An arginine projects from a helix of the target, with another arginine about a turn away on either side. The target is a DUF1318 domain-containing protein from Motiliproteus sp. MSK22-1, and the design set against it is a helical minibinder of 76 residues. All structures and outcomes here are computed, not measured: each effect comes from comparing how a structure prediction model rates the interfaces.

Target sequence: MIFGLLVGLTTSLPASALTLSEAKSAGLAGELPNGYLGSVHSNPSAELTNLINSINQKRRSAYSNSAKDAGVTLDIMEKRVGQRLIQRTPSGQYFKTPSGHWQKK

Starting binder sequence: EEEEELEEEVEELAEEILEFLREMKERGIITAEDVIEFLLLRMELKAAIKDPEKAEMYFNAMMEVYRKAKEKEEEQ

A model of the two together, with the target as the first chain:
Amino acid sequence: MIFGLLVGLTTSLPASALTLSEAKSAGLAGELPNGYLGSVHSNPSAELTNLINSINQKRRSAYSNSAKDAGVTLDIMEKRVGQRLIQRTPSGQYFKTPSGHWQKK
Amino acid sequence: EEEEELEEEVEELAEEILEFLREMKERGIITAEDVIEFLLLRMELKAAIKDPEKAEMYFNAMMEVYRKAKEKEEEQ
């Protein structure tokens, strides 16, 4: 009997996960003015949501450490990184304006 | 491998420069903006890990921040 094959077939994880580069190129994620990623559309997949949250957690830690190193508040560092990341956003990829609208570079 | 050793050496150099820049800021020789610029470039360098031209560009910009700070210290 092949009962073990049925159990093995139901326990699958993606062989590869969605990357930030792929999410940006597909127009699914973009840069916010506060230095964090956001979903461009209102109904992001669970995979996209998890990617964004994971990266934003790492970014917050890096910004906190960098703010301490520079002697500024976290808020100041977040906004300065956000400004730079939007400046560096390639043509065709998305960023959010300070007024809350998504734009393509 | 060679890539990991280079990244480690760059990180060690970046930490040494950061310590110097913080000291120059504390002495009033440079501003918090100068330290922020170095940290932004360091973040950009880390993100450019698979693009050697961008990595070199960001590294050179980091060294320029350091050079300018050294120049200002010598003018004291």
């Amino acid at each position: 009997m092949i009962f073990g094959l049925l159990v093995g077939l139901t326990t699958s994880l993606p062989a590869s996960a969605l990357t930030l580069s792929e999410a940006k190129s597909a127009g699914l994620a973009g840069e916010l003015p506060n230095g964090y990623l956001g979903s461009v559309h209102s109904n992001p997949s669970a995979e996209l949501t998890n990617l964004i949250n994971s990266i934003n957690q790492k970014r917050r830690s890096a910004y906190s450490n960098s703010a301490k190193d520079a002697g500024v508040t976290l808020d100041i560092m977040e906004k300065r990184v956000g400004q730079r990341l939007i400046q560096r956003t390639p043509s065709g990829q998305y960023f959010k304006t300070p007024s809350g609208h998504w734009q393509k570079k | 491998e060679e890539e990991e050793e280079l990244e480690e050496e760059v990180e060690e150099l970046a930490e040494e420069i950061l310590e110097f820049l913080r000291e120059m800021k504390e002495r009033g020789i440079i501003t918090a903006e100068d330290v922020i610029e170095f940290l932004l470039l360091r973040m950009e360098l880390k993100a450019a890990i698979k693009d050697p031209e961008k990595a070199e560009m960001y590294f050179n910009a980091m060294m320029e921040v350091y050079r300018k700070a050294k120049e200002k210290e010598e003018e004291q």

That central arginine is the target's Arg84, flanked by Arg80 and Arg88. The site also includes the nonpolar Met77 and Val81, a helical stretch bearing Ser66, Asp69 and Ala70, and Val72 in a loop. The binder meets it mostly with its second helix, with additional contacts from the first and third. Each mutant carries one substitution, made in the best design so far and compared with it.

Q: What is the effect of Met43→Leu, in the binder's second helix?

A: It is predicted to be strongly deleterious. Met43 rests against the target's Tyr63 and Val81, whereas the leucine mutant cannot be placed on the target with confidence. Both side chains are nonpolar, but leucine is shorter and branched, so the reach and flexibility of methionine may be what matters.

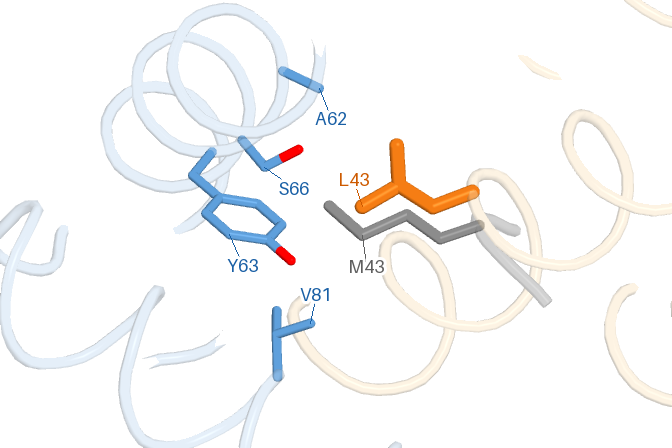
Met43→Leu near the target's Ala62, Tyr63, Ser66 and Val81, with the old side chain in gray, the new one in orange and target residues in blue. Throughout, dashed lines are the polar contacts of just the one model drawn; some don't hold up in repeat predictions, and the text doesn't count them.

Q: How does Ala32→Asp, also in the second helix, fare?

A: The mutant is a much poorer predicted binder. Ala32 only grazes the target's Ala70 and Val72, yet with aspartate there the model finds no reliable arrangement of the pair. A carboxylate beside these nonpolar residues would probably lose some of its water without gaining a charged partner.

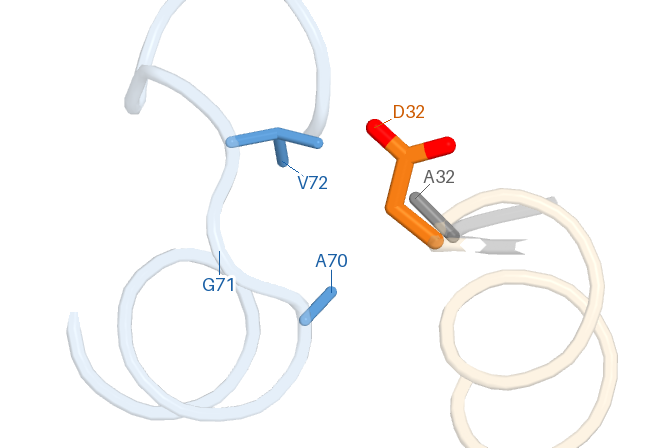
Ala32→Asp near the target's Ala70, Gly71 and Val72.

Q: What follows from Glu37→Lys, further along that helix?

A: The result is far inferior by the score. Glu37 forms a salt bridge with the target's Arg84, and the lysine mutant has no dependable docked structure. Reversing the charge likely turns an attraction into a repulsion, in the middle of the target's row of arginines.

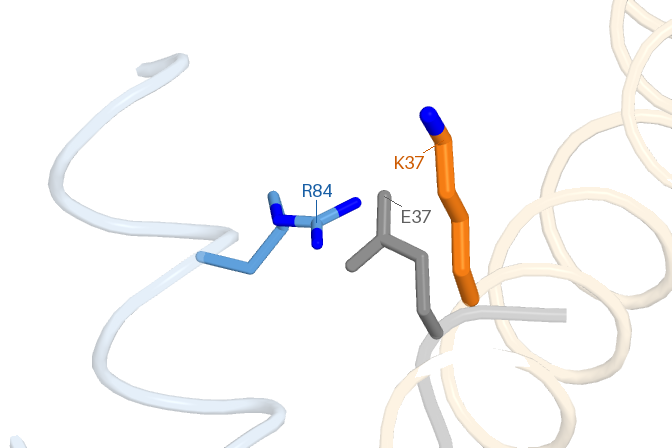
Glu37→Lys near the target's Arg84.

Q: In the binder's first helix, what does Arg22→Leu do?

A: It is predicted to be highly deleterious. Arg22 lies against the target's Asp69 and makes a salt bridge with it; after the substitution, the binder's placement is uncertain. Leucine can offer nonpolar contact but cannot pair with an acid, which suggests that the positive charge is the valuable feature.

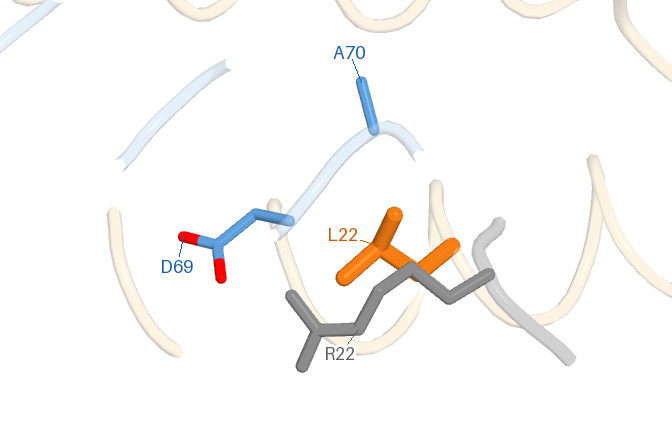
Arg22→Leu near the target's Asp69 and Ala70.

Q: Back in the second helix, how does Val35→Trp compare?

A: It gives a far poorer predicted binder. Val35 sits against the target's Ala70, and no trustworthy complex emerges with tryptophan. Because alanine is so small, a residue touching it is already close to the target's backbone, and there is probably no room for a rigid double ring.

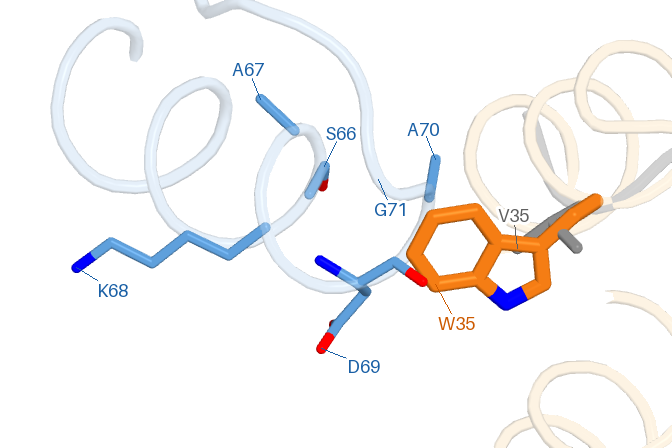
Val35→Trp, laid onto the earlier design's pose, beside the target's stretch from Ser66 to Gly71.

Q: What is the outcome of Glu33→Ala, in the same helix?

A: This mutant is markedly inferior by the score. Glu33 pairs with the target's Arg80 in a salt bridge, and without it the model is unsure where the binder sits. Alanine suits a helix and is too small to clash, so loss of the charge pair is the likeliest explanation.

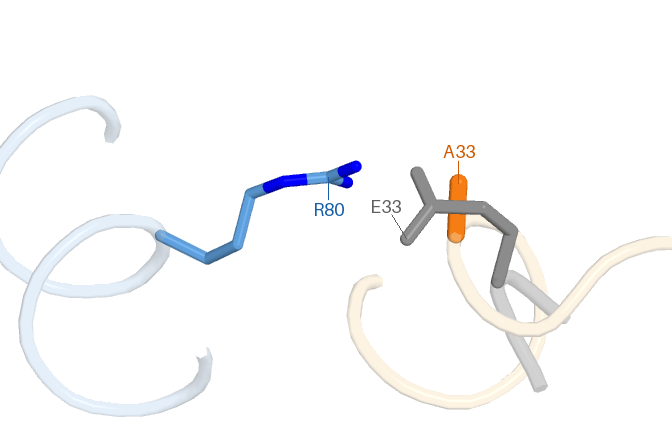
Glu33→Ala near the target's Arg80.

Q: What happens with Val35→Phe?

A: The substitution is predicted to be strongly deleterious. Valine's contact with the target's Ala70 gives way to a complex that cannot be modelled reliably. Phenylalanine is smaller than tryptophan, but even a single aromatic ring seems too bulky or too flat for this spot.

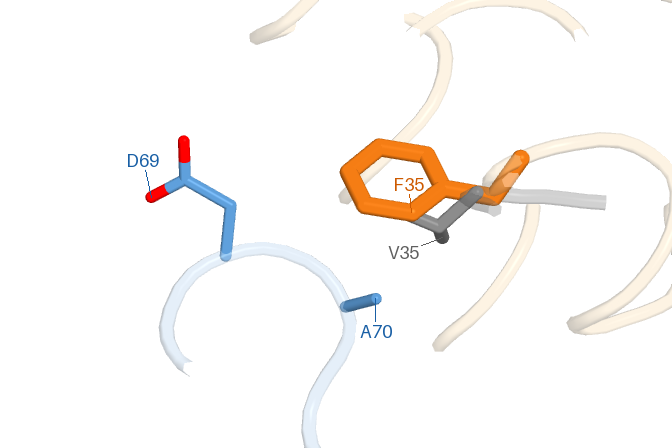
Val35→Phe near the target's Asp69 and Ala70.

Q: How does the binder respond to Met43→Lys?

A: It becomes a much poorer predicted binder, with no convincing fit to the target. Lysine is long and unbranched like methionine, but it would bring a charge to the place where Met43 touches the target's Tyr63 and Val81. Taken with the leucine mutant, this suggests that the position needs both the shape and the nonpolar character of methionine.

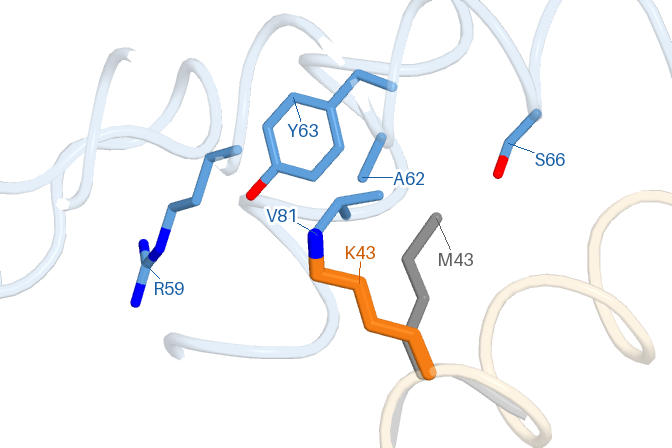
Met43→Lys, laid onto the earlier design's pose, near the target's Arg59, Ala62, Tyr63, Ser66 and Val81.

Q: One residue along, what does Glu44→Lys bring?

A: The mutant is far inferior by the score. Glu44 leans on the target's Arg84 and forms salt bridges with both Arg84 and Arg88, while the lysine version has no well-defined position on the target. A positive side chain facing these arginines would be expected to repel them. The starting binder is still the best design so far.

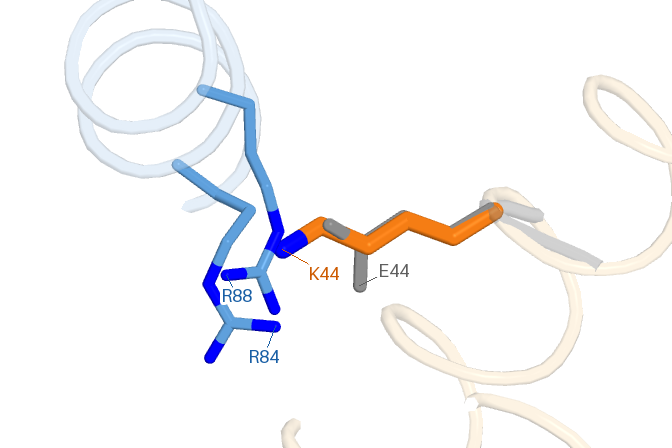
Glu44→Lys, laid onto the earlier design's pose, near the target's Arg84 and Arg88.

Q: What is the effect of Val35→Ile?

A: It is predicted to be beneficial, and this mutant becomes the best design so far. Ile35 touches the target's Ala70 just as valine does, so no new partner accounts for the gain. Isoleucine keeps valine's branching and adds a single carbon, which may fill the space more snugly without the bulk of an aromatic ring.

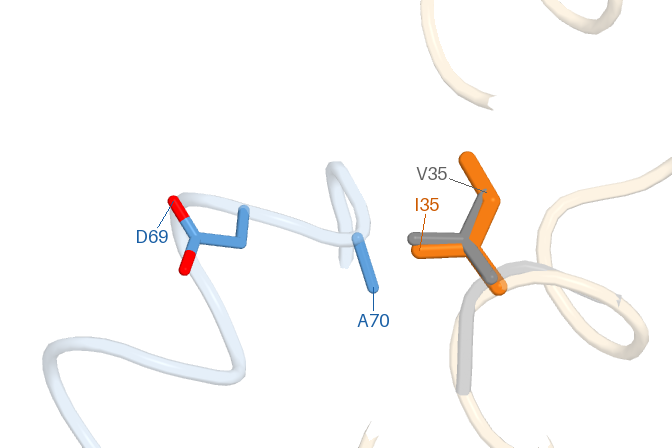
Val35→Ile near the target's Asp69 and Ala70.

Q: With Ile35 carried forward, how does Met43→Asn fare?

A: It is a far poorer predicted binder. In the Ile35 design, Met43 contacts the target's Val81; with asparagine, the docking becomes unreliable. A short polar amide is a poor match for valine, and the result agrees with the leucine and lysine mutants in pointing to a long, flexible, nonpolar side chain.

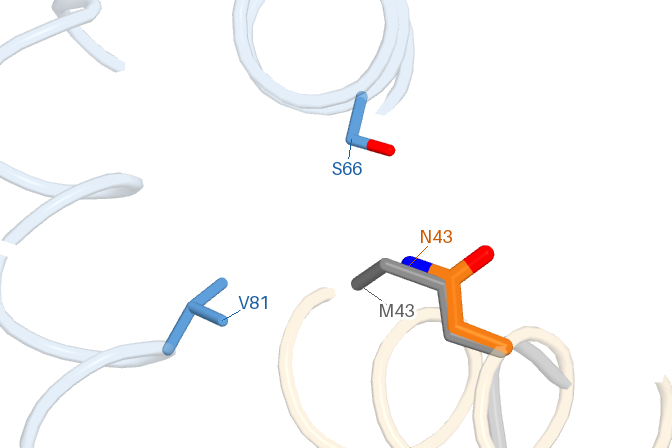
Met43→Asn, laid onto the earlier design's pose, near the target's Ser66 and Val81.

Q: What comes of Leu39→Tyr, midway along the second helix?

A: The substitution is predicted to be severely deleterious. Leu39 lies against the target's Ser66, and the tyrosine mutant yields no credible bound structure. Serine is another small residue that lets the helices approach closely, so a rigid ring with a polar tip is probably hard to accommodate.

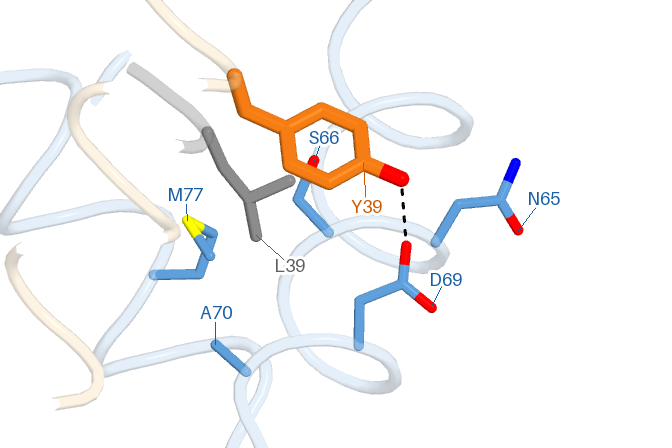
Leu39→Tyr near the target's Asn65, Ser66, Asp69, Ala70 and Met77.

Q: Returning to the first helix, how does Arg22→Lys compare?

A: It is superior by the score, and Lys22 joins Ile35 in the best design so far. Lysine keeps both the close contact and the salt bridge that arginine makes with the target's Asp69. Set beside the leucine mutant, this supports a need for positive charge here. The contacts do not reveal why lysine is preferred to arginine.

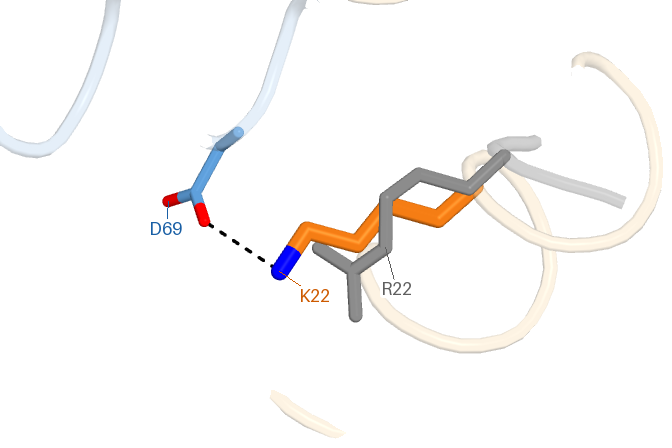
Arg22→Lys near the target's Asp69.

Q: A turn earlier in that helix, what does Leu18→Val do?

A: It is predicted to be neutral, and Leu18 is retained. Either side chain rests against the target's Asp69. Since a smaller nonpolar residue serves about equally well, this contact appears less sensitive to exact shape than the one made by the binder's Met43.

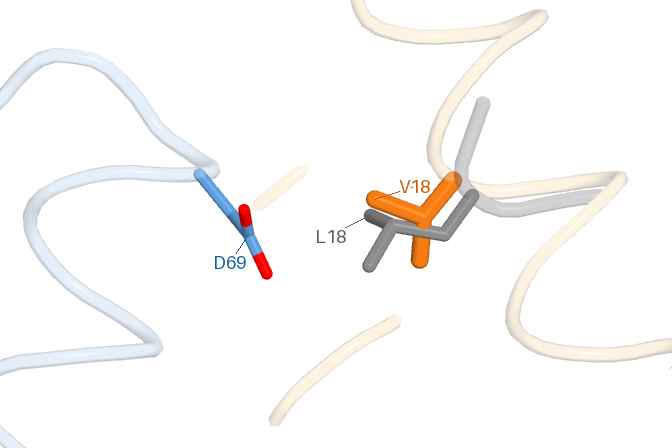
Leu18→Val near the target's Asp69.

Q: What is the result of Leu39→His?

A: The mutant is much inferior by the score, and Leu39 stays. Where leucine touches only the target's Ser66, histidine contacts and hydrogen-bonds to both Ser66 and Asp69. The binder's Lys25 also comes to touch the target's Ala70, and Ile35 reaches Asp69.

These added contacts do not explain the decline. One possibility, which also fits the tyrosine mutant, is that a polar ring sits poorly between the helices and its hydrogen bonds fail to repay the cost of shedding water. A design with more contacts is not necessarily rated higher.

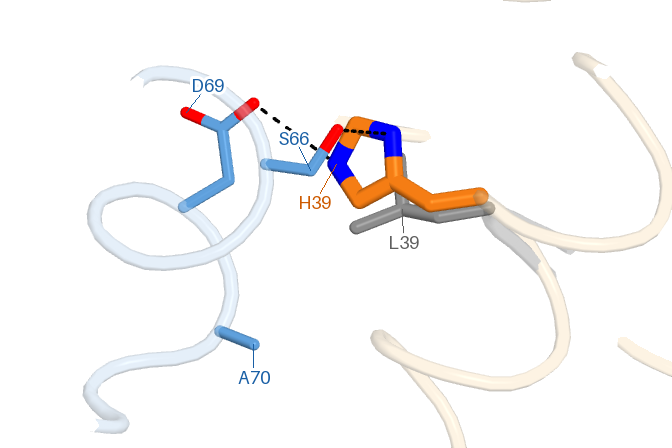
Leu39→His near the target's Ser66, Asp69 and Ala70.

Q: How does Glu44→Asp turn out?

A: It gives a better predicted binder, and Asp44 is kept. The shorter acid preserves the salt bridges to the target's Arg84 and Arg88 and still lies against Arg84, though it gives up the packing that glutamate has with Arg88 in the preceding design. Meanwhile, the binder's Met43 gains contact with Arg84, and Tyr58, in the third helix, with Arg88. Aspartate may let these neighbours settle closer while supplying the negative charge that the lysine mutant lacks.

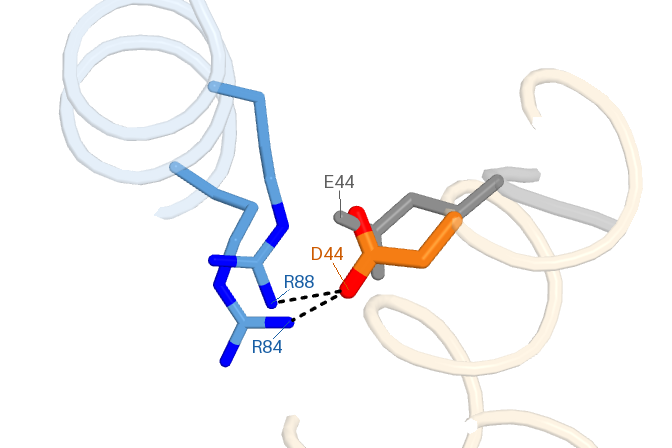
Glu44→Asp near the target's Arg84 and Arg88.

The best design overall combines Val35→Ile, Arg22→Lys and Glu44→Asp. It is far superior to the starting binder by the score, and its interface is predicted with confidence.

Final binder sequence: EEEEELEEEVEELAEEILEFLKEMKERGIITAEDIIEFLLLRMDLKAAIKDPEKAEMYFNAMMEVYRKAKEKEEEQ

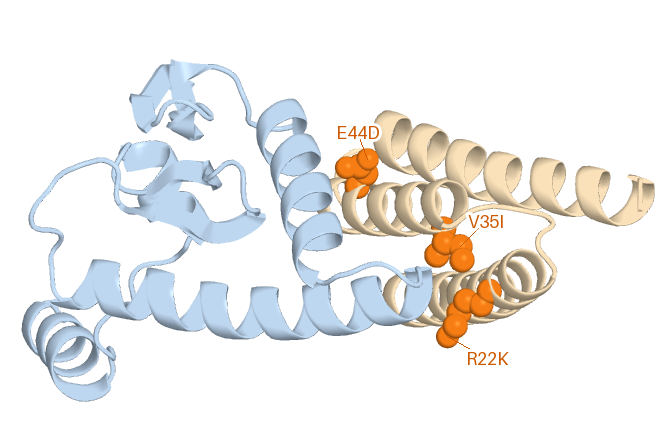
The final complex, with the target in pale blue, the binder in pale orange and the side chains that differ from the start as orange spheres.

For this target, the predictions favor a binder that complements the charges on both sides of a nonpolar centre. Acids should face the target's arginines: Glu33 opposite Arg80, Glu37 opposite Arg84, and Asp44, in preference to glutamate, reaching both Arg84 and Arg88. On the other side, the target's Asp69 calls for a positive residue at binder position 22, with lysine favored over arginine. Leucine or valine serves beside it at position 18.

In the centre, the predictions favor Ile35 against the target's Ala70, Leu39 against Ser66, and Met43, which in the final design reaches Val81, Arg84 and Leu85. The binder's Ile36 covers the target's Val72 and Arg80, Leu40 meets Val81 and Arg84, and Tyr58 lies against Arg88 and hydrogen-bonds to it, although these positions are never varied and their preferences remain untested.

The changes the predictions argue against are removing or reversing the paired charges, putting an acid at binder position 32, placing aromatic rings at 35 or 39, and replacing Met43 with a shorter, polar or charged residue. Every predicted gain comes from keeping a side chain's chemical character while adjusting its size or shape.